User: The target is a DNA mismatch repair protein from Microbacteriaceae, possibly just one domain of it, and the binder is a nanobody.

Target sequence: MSAIATNATRTREPFPDVVPGLQISPAAPGLWRVTRPQGAVLGHIEQRGVGAELRFGAKRLVAGGIRSIELGEFWSSRDAAEVFR

Starting nanobody: QVQLQESGGGLVQAGDSLRLSCAASGRTSDIYLMGWFRQAPGKEREFVAGIKWSGDRTHYADFVKGRFTISRDNVKNTVYLQMNSLKPEDTAVYYCAALTRKLSSLSEEFYDYWGQGTQVTVSS

Computed backbone of the complex, before any changes:
């Protein structure tokens, strides 16, 4: 991340972890799409908070992809991804 | 099995400090992460602070804002919550909880073992 990033604005960033069995790609600032290697979309990971309050929510797509349900909040992006495996 | 026992609660005035303790016994080697939760009357239980059993990582809820510190005494198998600058809004039953999966979570459903709770009351 360069000096262009500021305290009020987030950019679309690559997911910071490689999690075997999943492909995780940016969907929007602070939001990642979780897919299987063969293309099935499982859900999303959301960045929540900043600094010491930073945490990651995981949501699973249900109802044919129209709705999401909360799977939990995690201290790290890696742990948020782990619940999809 | 893991057993958890909280202590240190009480009645204090706004601005005071309290230190809560949570003594763990039983299969304490199964613990991955210890957390403090609280529940005020009529509200859902909410995460306060957590610490990896290794003691190398901590996490705090937004409302803590630097006022609370979680720590661990490796010798005593005890986790502490130092609560400073207490406010009436901090009034709640405080629960210690243990998580045994290798995940670091703020969500109560991942915690396998719970203490009985200790009351903290902060008067204005």
């Amino acid at each position: 991340m360069s000096a262009i990033a500021t305290n009020a604005t987030r950019t679309r960033e690559p997911f910071p972890d490689v999690v075997p069995g999943l492909q995780i790609s940016p969907a929007a600032p602070g939001l990642w799409r979780v897919t299987r290697p063969q293309g099935a979309v499982l859900g999303h990971i959301e960045q929540r908070g900043v600094g010491a309050e930073l945490r990651f929510g995981a949501k699973r797509l249900v109802a044919g992809g129209i709705r999401s349900i909360e799977l939990g909040e995690f201290w790290s992006s890696r742990d948020a991804a782990e619940v999809f495996r | 099995q893991v057993q958890l026992q909280e202590s240190g609660g009480g009645l204090v005035q706004a601005g005071d400090s309290l230190r809560l303790s949570c003594a763990a016994s039983g299969r304490t080697s199964d613990i991955y992460l210890m957390g403090w939760f609280r529940q005020a009357p009529g509200k859902e239980r909410e995460f306060v602070a957590g610490i990896k059993w290794s003691g190398d990582r901590t996490h705090y809820a937004d409302f803590v804002k630097g006022r609370f510190t979680i720590s661990r005494d490796n010798v005593k198998n005890t986790v502490y919550l130092q609560m400073n600058s207490l406010k009436p809004e901090d009034t709640a039953v405080y629960y210690c909880a243990a998580l045994t999966r290798k995940l670091s979570s703020l969500s109560e459903e991942f915690y396998d073992y719970w203490g009985q709770g200790t009351q903290v009351t902060v008067s204005s």

What is the site like?

Model: It centers on the target's strand from E70 to F74 and the loop residue W75, with E53, R55 and the helical residues D79 and V83 nearby. It mixes acidic groups, hydrophobic side chains and accessible backbone. The nanobody's CDR3 lies along the strand, while its L33, R57 and H59 meet W75. Numbering is sequential along each chain, with no antibody scheme. All structures and outcomes here are computed predictions, untested by experiment.

User: The starting design is the first incumbent, the best so far. Would two CDR3 mutations, S to N at position 104 and L to W at position 106, be a step backward?

Model: Yes, predicted binding worsens greatly. The binder's S104 makes backbone hydrogen bonds to the target's W75 and D79, while L106 rests against R55, E73, F74 and W75. The variant has no reliable pose, and this trial cannot divide the blame.

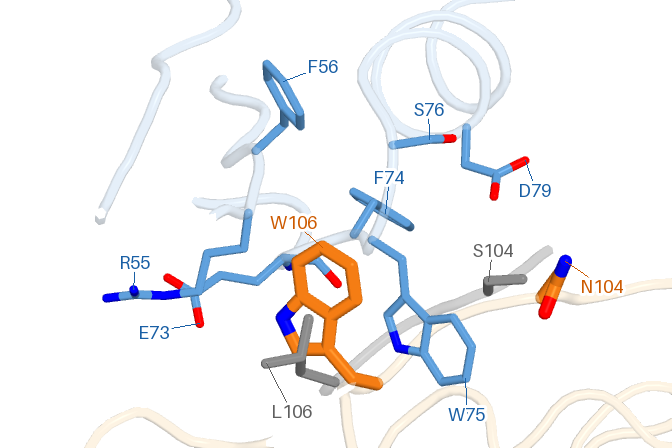
S to N at position 104 and L to W at position 106, overlaid on the earlier pose near the target's R55, E73, W75 and D79, with old side chains gray, new ones orange and target residues blue. These views use one predicted model apiece and draw its polar contacts as dashes; a bond that most other predictions lack is treated as absent in the text.

User: With L to W at position 106 alone, which way does binding move?

Model: Downward: predicted binding deteriorates. The nanobody adopts a different pose, where the tryptophan touches only the target's W75 and the backbone hydrogen bond with E73 is gone. The indole is probably too large for the leucine's place.

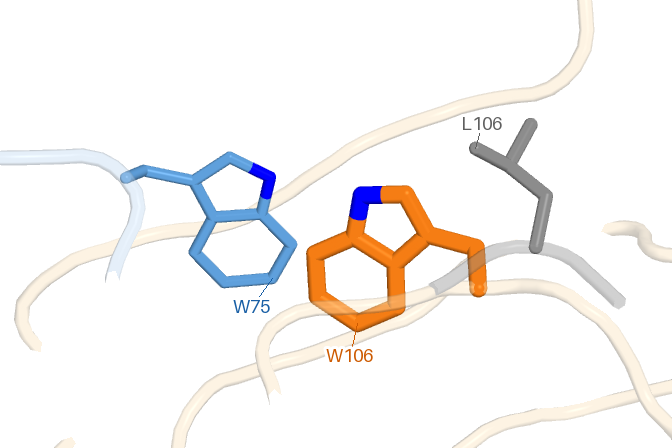
L to W at position 106 beside the target's W75, with the old binder overlaid on the new pose.

User: If built, would H to I at position 59 beat the incumbent?

Model: Probably not; it is predicted to fall short. Both side chains lie against the target's W75 from CDR2, and the binder's F110 even gains contact with L71. The contacts do not explain the loss.

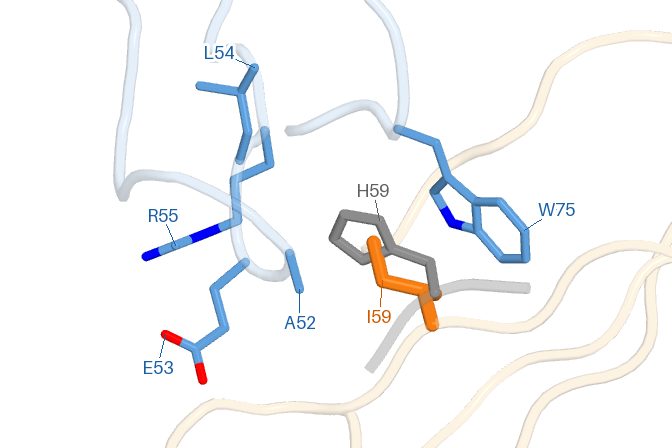
H to I at position 59, with the target's E53, R55 and W75.

User: Does E to Q at position 109 improve binding, or is it a liability?

Model: It improves predicted binding, and the variant becomes the incumbent. The CDR3 glutamate only grazes the target's L71 and G72, whereas glutamine hydrogen-bonds to the L71 backbone, and the binder's F110 also reaches L71. The amide can donate a hydrogen bond where a carboxylate cannot, and shedding negative charge may help beside this acidic strand.

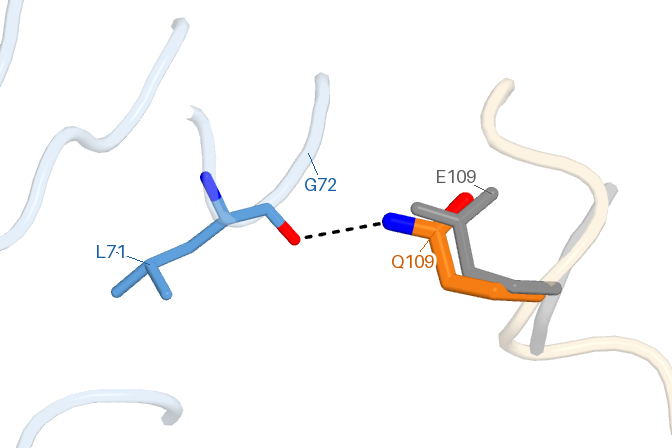
E to Q at position 109, with the target's L71 and G72.

User: Would S to T at position 104 set the binder back?

Model: No, the prediction is more like standing still. Threonine preserves serine's contacts with the target's W75 and D79 and adds a side-chain hydrogen bond to D79. That brings no evident gain, so serine stays.

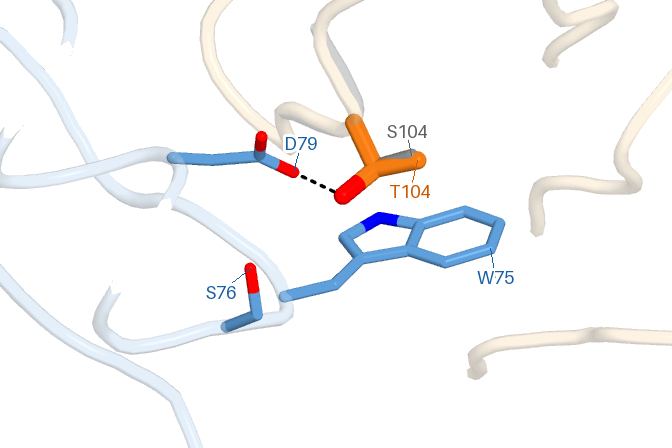
S to T at position 104, with the target's W75, S76 and D79.

User: In which direction do L to F at position 103 and S to T at position 104 together shift binding?

Model: Steeply downward, in the prediction. The CDR3 leucine nestles against the target's F74, D79 and V83, and phenylalanine loses V83. Threonine makes the same contacts as in its neutral solo trial, so the ring at 103 is the likely cause.

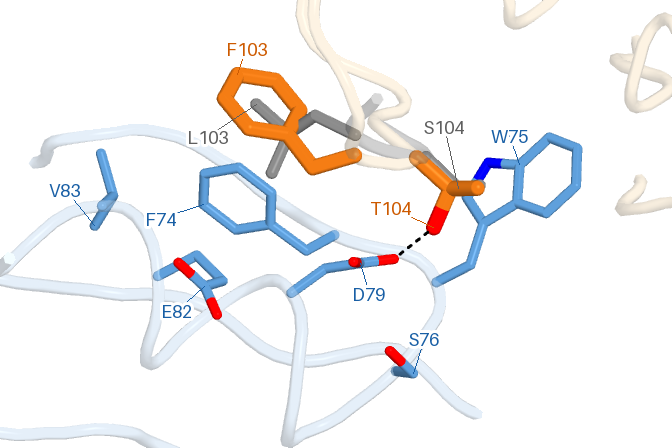
L to F at position 103 and S to T at position 104, with the target's F74, W75, D79 and V83.

User: Would a variant with L to V at position 103 outdo the incumbent?

Model: Probably not; it is expected to bind less well. Valine still touches the target's F74 and D79 but not V83. It is one carbon shorter than leucine, and seems unable to span the patch between strand and helix.

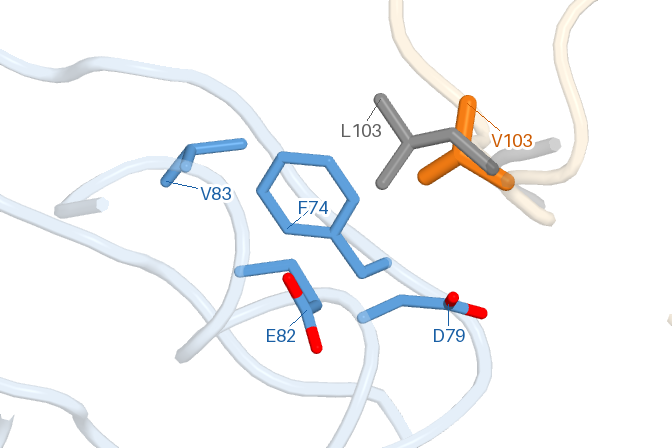
L to V at position 103, with the target's F74, D79 and V83.

User: Is S to R at position 105 an improvement or a liability?

Model: It is a severe predicted liability. This CDR3 serine hydrogen-bonds to the target's E73 backbone and sits against F74. With arginine, no dependable pose emerges. A long side chain probably cannot fit so close to the strand, despite the acidic surroundings.

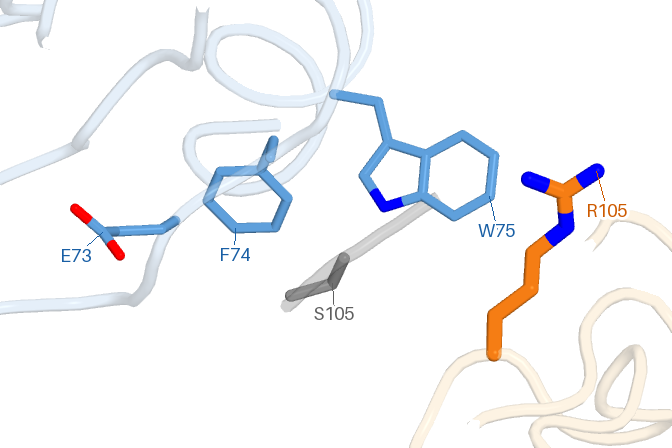
S to R at position 105, overlaid on the earlier pose beside the target's E73, F74 and W75.

User: Would L to Y at position 103 be a step backward?

Model: Yes, predicted binding worsens sharply. Tyrosine keeps the target's F74, D79 and V83 and adds E82, so lost contacts are not the explanation. Together with phenylalanine, it suggests that a rigid ring fits this spot poorly.

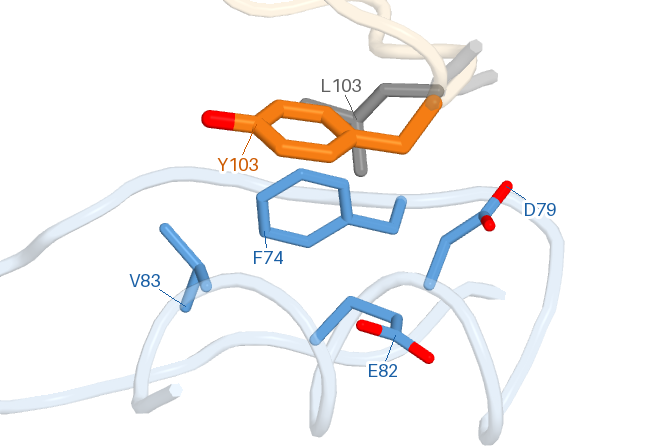
L to Y at position 103, with the target's F74, D79, E82 and V83.

User: For S to V at position 107, what is the direction of any change?

Model: Downward: computed binding deteriorates greatly. The CDR3 serine hydrogen-bonds to the target's E73 backbone, and the valine variant cannot be placed with confidence. Valine has no hydroxyl to make that bond, and its branching may also crowd the strand.

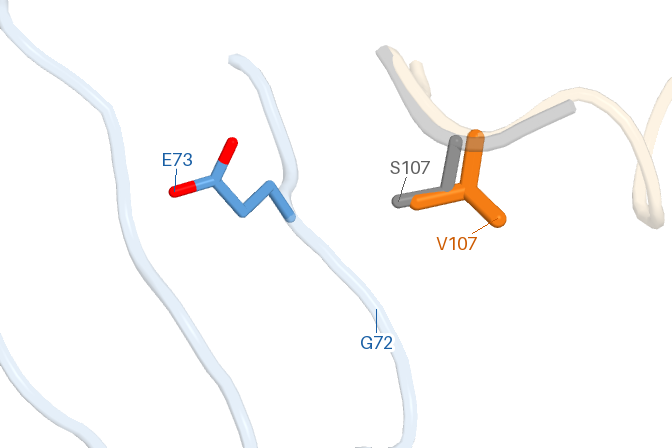
S to V at position 107, with the target's G72 and E73.

User: Assuming it were built, would L to N at position 106 beat the incumbent?

Model: Most likely, yes, by the prediction, and it takes over as incumbent. Asparagine gives up leucine's packing against the target's R55, E73, F74 and W75 but keeps the backbone pairing with E73 and adds hydrogen bonds to E73 and W75. The binder's H59 also meets E53. A compact amide apparently serves these polar groups better than hydrocarbon does.

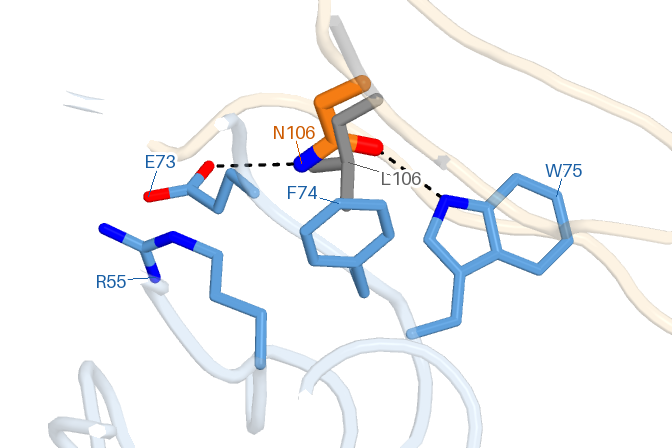
L to N at position 106, with the target's R55, E73, F74 and W75.

User: Does L to N at position 103 help or hurt?

Model: It is predicted to hurt badly. Leucine's fit against the target's F74, D79 and V83 gives way to a complex with no trustworthy pose. Asparagine is similar in size but polar, so this position seems to need hydrophobicity as well as shape.

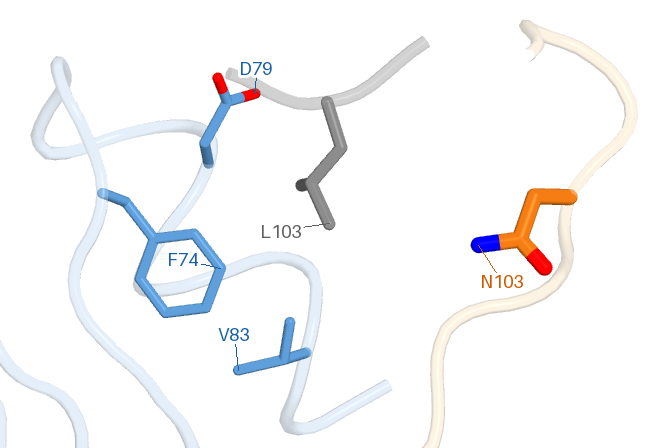
L to N at position 103, overlaid on the earlier pose beside the target's F74, D79 and V83.

User: Would S to F at position 104 lose ground?

Model: Yes, modelled binding worsens. Phenylalanine retains the backbone hydrogen bonds to the target's W75 and D79 but gains no partner, and the binder's F110 loses L71. The extra bulk may nudge the loop, though the local contacts show no clear cause.

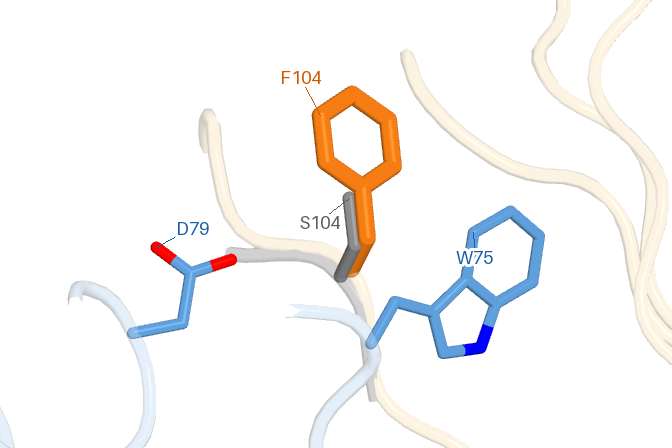
S to F at position 104, with the target's W75 and D79.

User: Which way does N to Y at position 106 take binding?

Model: Downward: predicted binding weakens. Tyrosine restores leucine-like packing against the target's R55, E73, F74 and W75 and keeps the backbone pairing, but forfeits asparagine's other hydrogen bonds. The binder's H59 also leaves E53. Those bonds appear to be worth more than added surface.

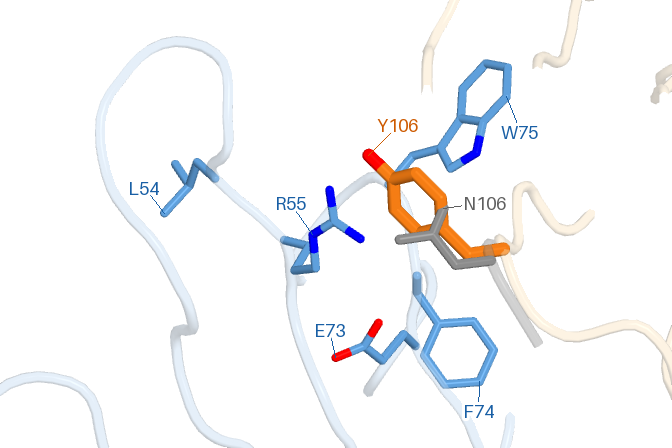
N to Y at position 106, with the target's R55, E73, F74 and W75.

User: Would S to R at position 104 surpass the incumbent?

Model: Probably not; it is predicted to fall far short. Serine sits against the target's W75 and D79, while the arginine variant finds no convincing pose. A salt bridge to D79 might seem attractive, but the trials here suggest that small side chains fit best.

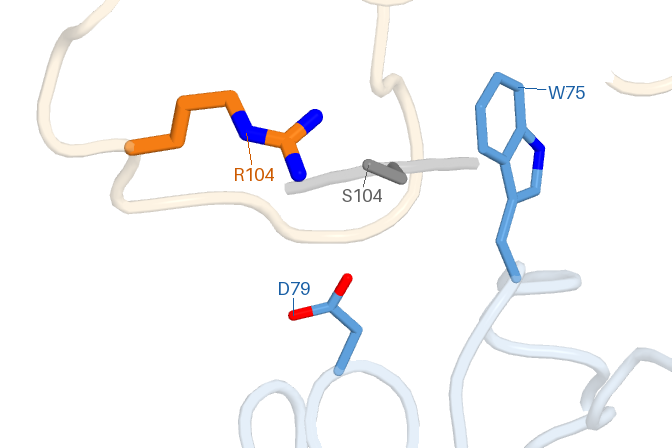
S to R at position 104, overlaid on the earlier pose beside the target's W75 and D79.

User: Does Q to K at position 109 improve binding, or is it a liability?

Model: Neither; it is predicted to be neutral, so glutamine stays. Lysine also hydrogen-bonds to the target's L71 backbone and leans on that residue, while the binder's F110 loses it. Either donor seems to serve, with no evident bonus for positive charge.

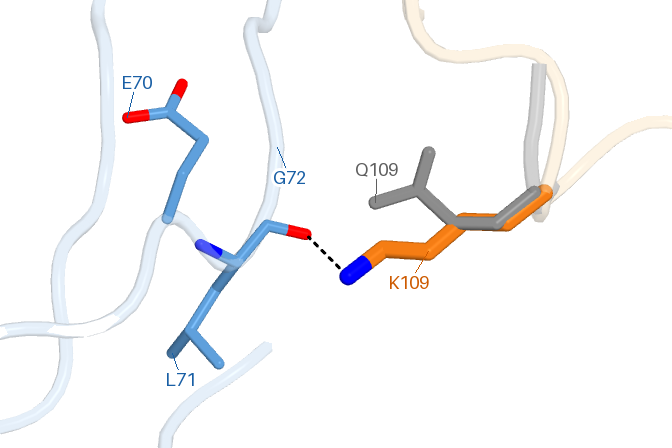
Q to K at position 109, with the target's E70, L71 and G72.

User: Would I to V at position 51 be a step backward?

Model: No, predicted binding holds level, and the incumbent stays. Both side chains only brush the target's W75 from CDR2, so trimming a carbon probably changes little.

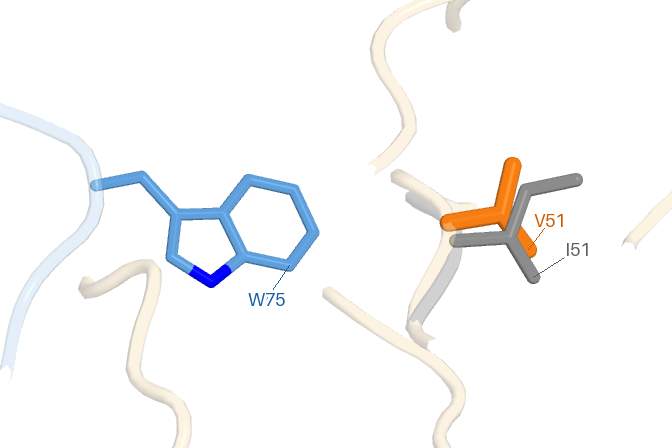
I to V at position 51, with the target's W75.

User: With L to Y at position 33 and F to V at position 110, which way does binding go?

Model: Upward: predicted binding improves, making this the incumbent. In CDR1, tyrosine takes over leucine's contact with the target's W75. In CDR3, valine only skims L71 and F74, where phenylalanine lay against both. The binder's F47 now meets W75, and its R101 hydrogen-bonds to the backbone of E82 and R85. Meanwhile the binder's R57 loses its packing with W75, H59 leaves E53, and D62 loses its salt bridge to R55. The interface seems to resettle, and neither mutation can be credited alone.

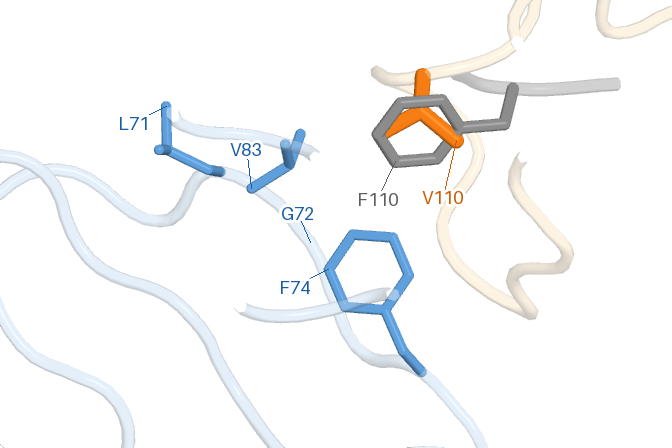
F to V at position 110, with the target's L71, G72, F74 and V83.

User: Which design is best overall?

Model: The current incumbent, which carries Y33, N106, Q109 and V110. It is predicted to bind far better than the start, with a confidently modelled interface.

Final nanobody: QVQLQESGGGLVQAGDSLRLSCAASGRTSDIYYMGWFRQAPGKEREFVAGIKWSGDRTHYADFVKGRFTISRDNVKNTVYLQMNSLKPEDTAVYYCAALTRKLSSNSEQVYDYWGQGTQVTVSS

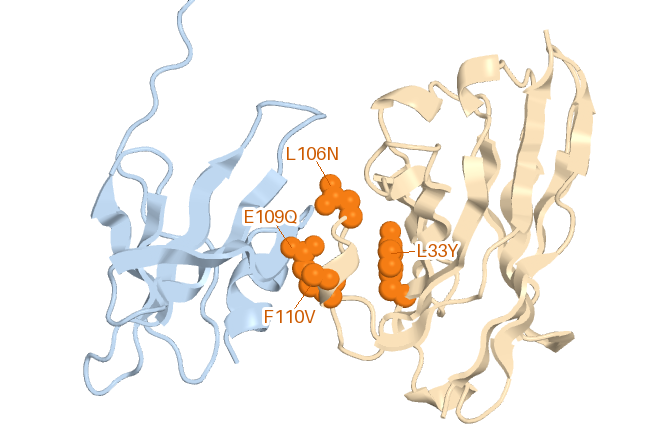
The whole final complex, with the target pale blue, the binder pale orange and side chains that differ from the start as orange spheres.

User: What does this target want from a binder?

Model: The predictions favor a CDR3 that hydrogen-bonds closely along the target's strand. That means serines at binder positions 105 and 107 for the E73 backbone, asparagine at 106 for E73 and W75, and serine or threonine at 104. Position 109 suits a donor such as glutamine or lysine, and in the final design its glutamine bonds to the target's E70 backbone.

They also favor leucine at binder position 103, against the target's F74 and V83, and rings around the target's W75, supplied by the binder's Y33, F47 and H59. Tyrosine at 33 is supported only together with valine at 110.

The predictions argue against aromatic, shorter or polar replacements at 103, aromatics at 104 or 106, arginine at 104 or 105, valine at 107, glutamate at 109 and isoleucine at 59.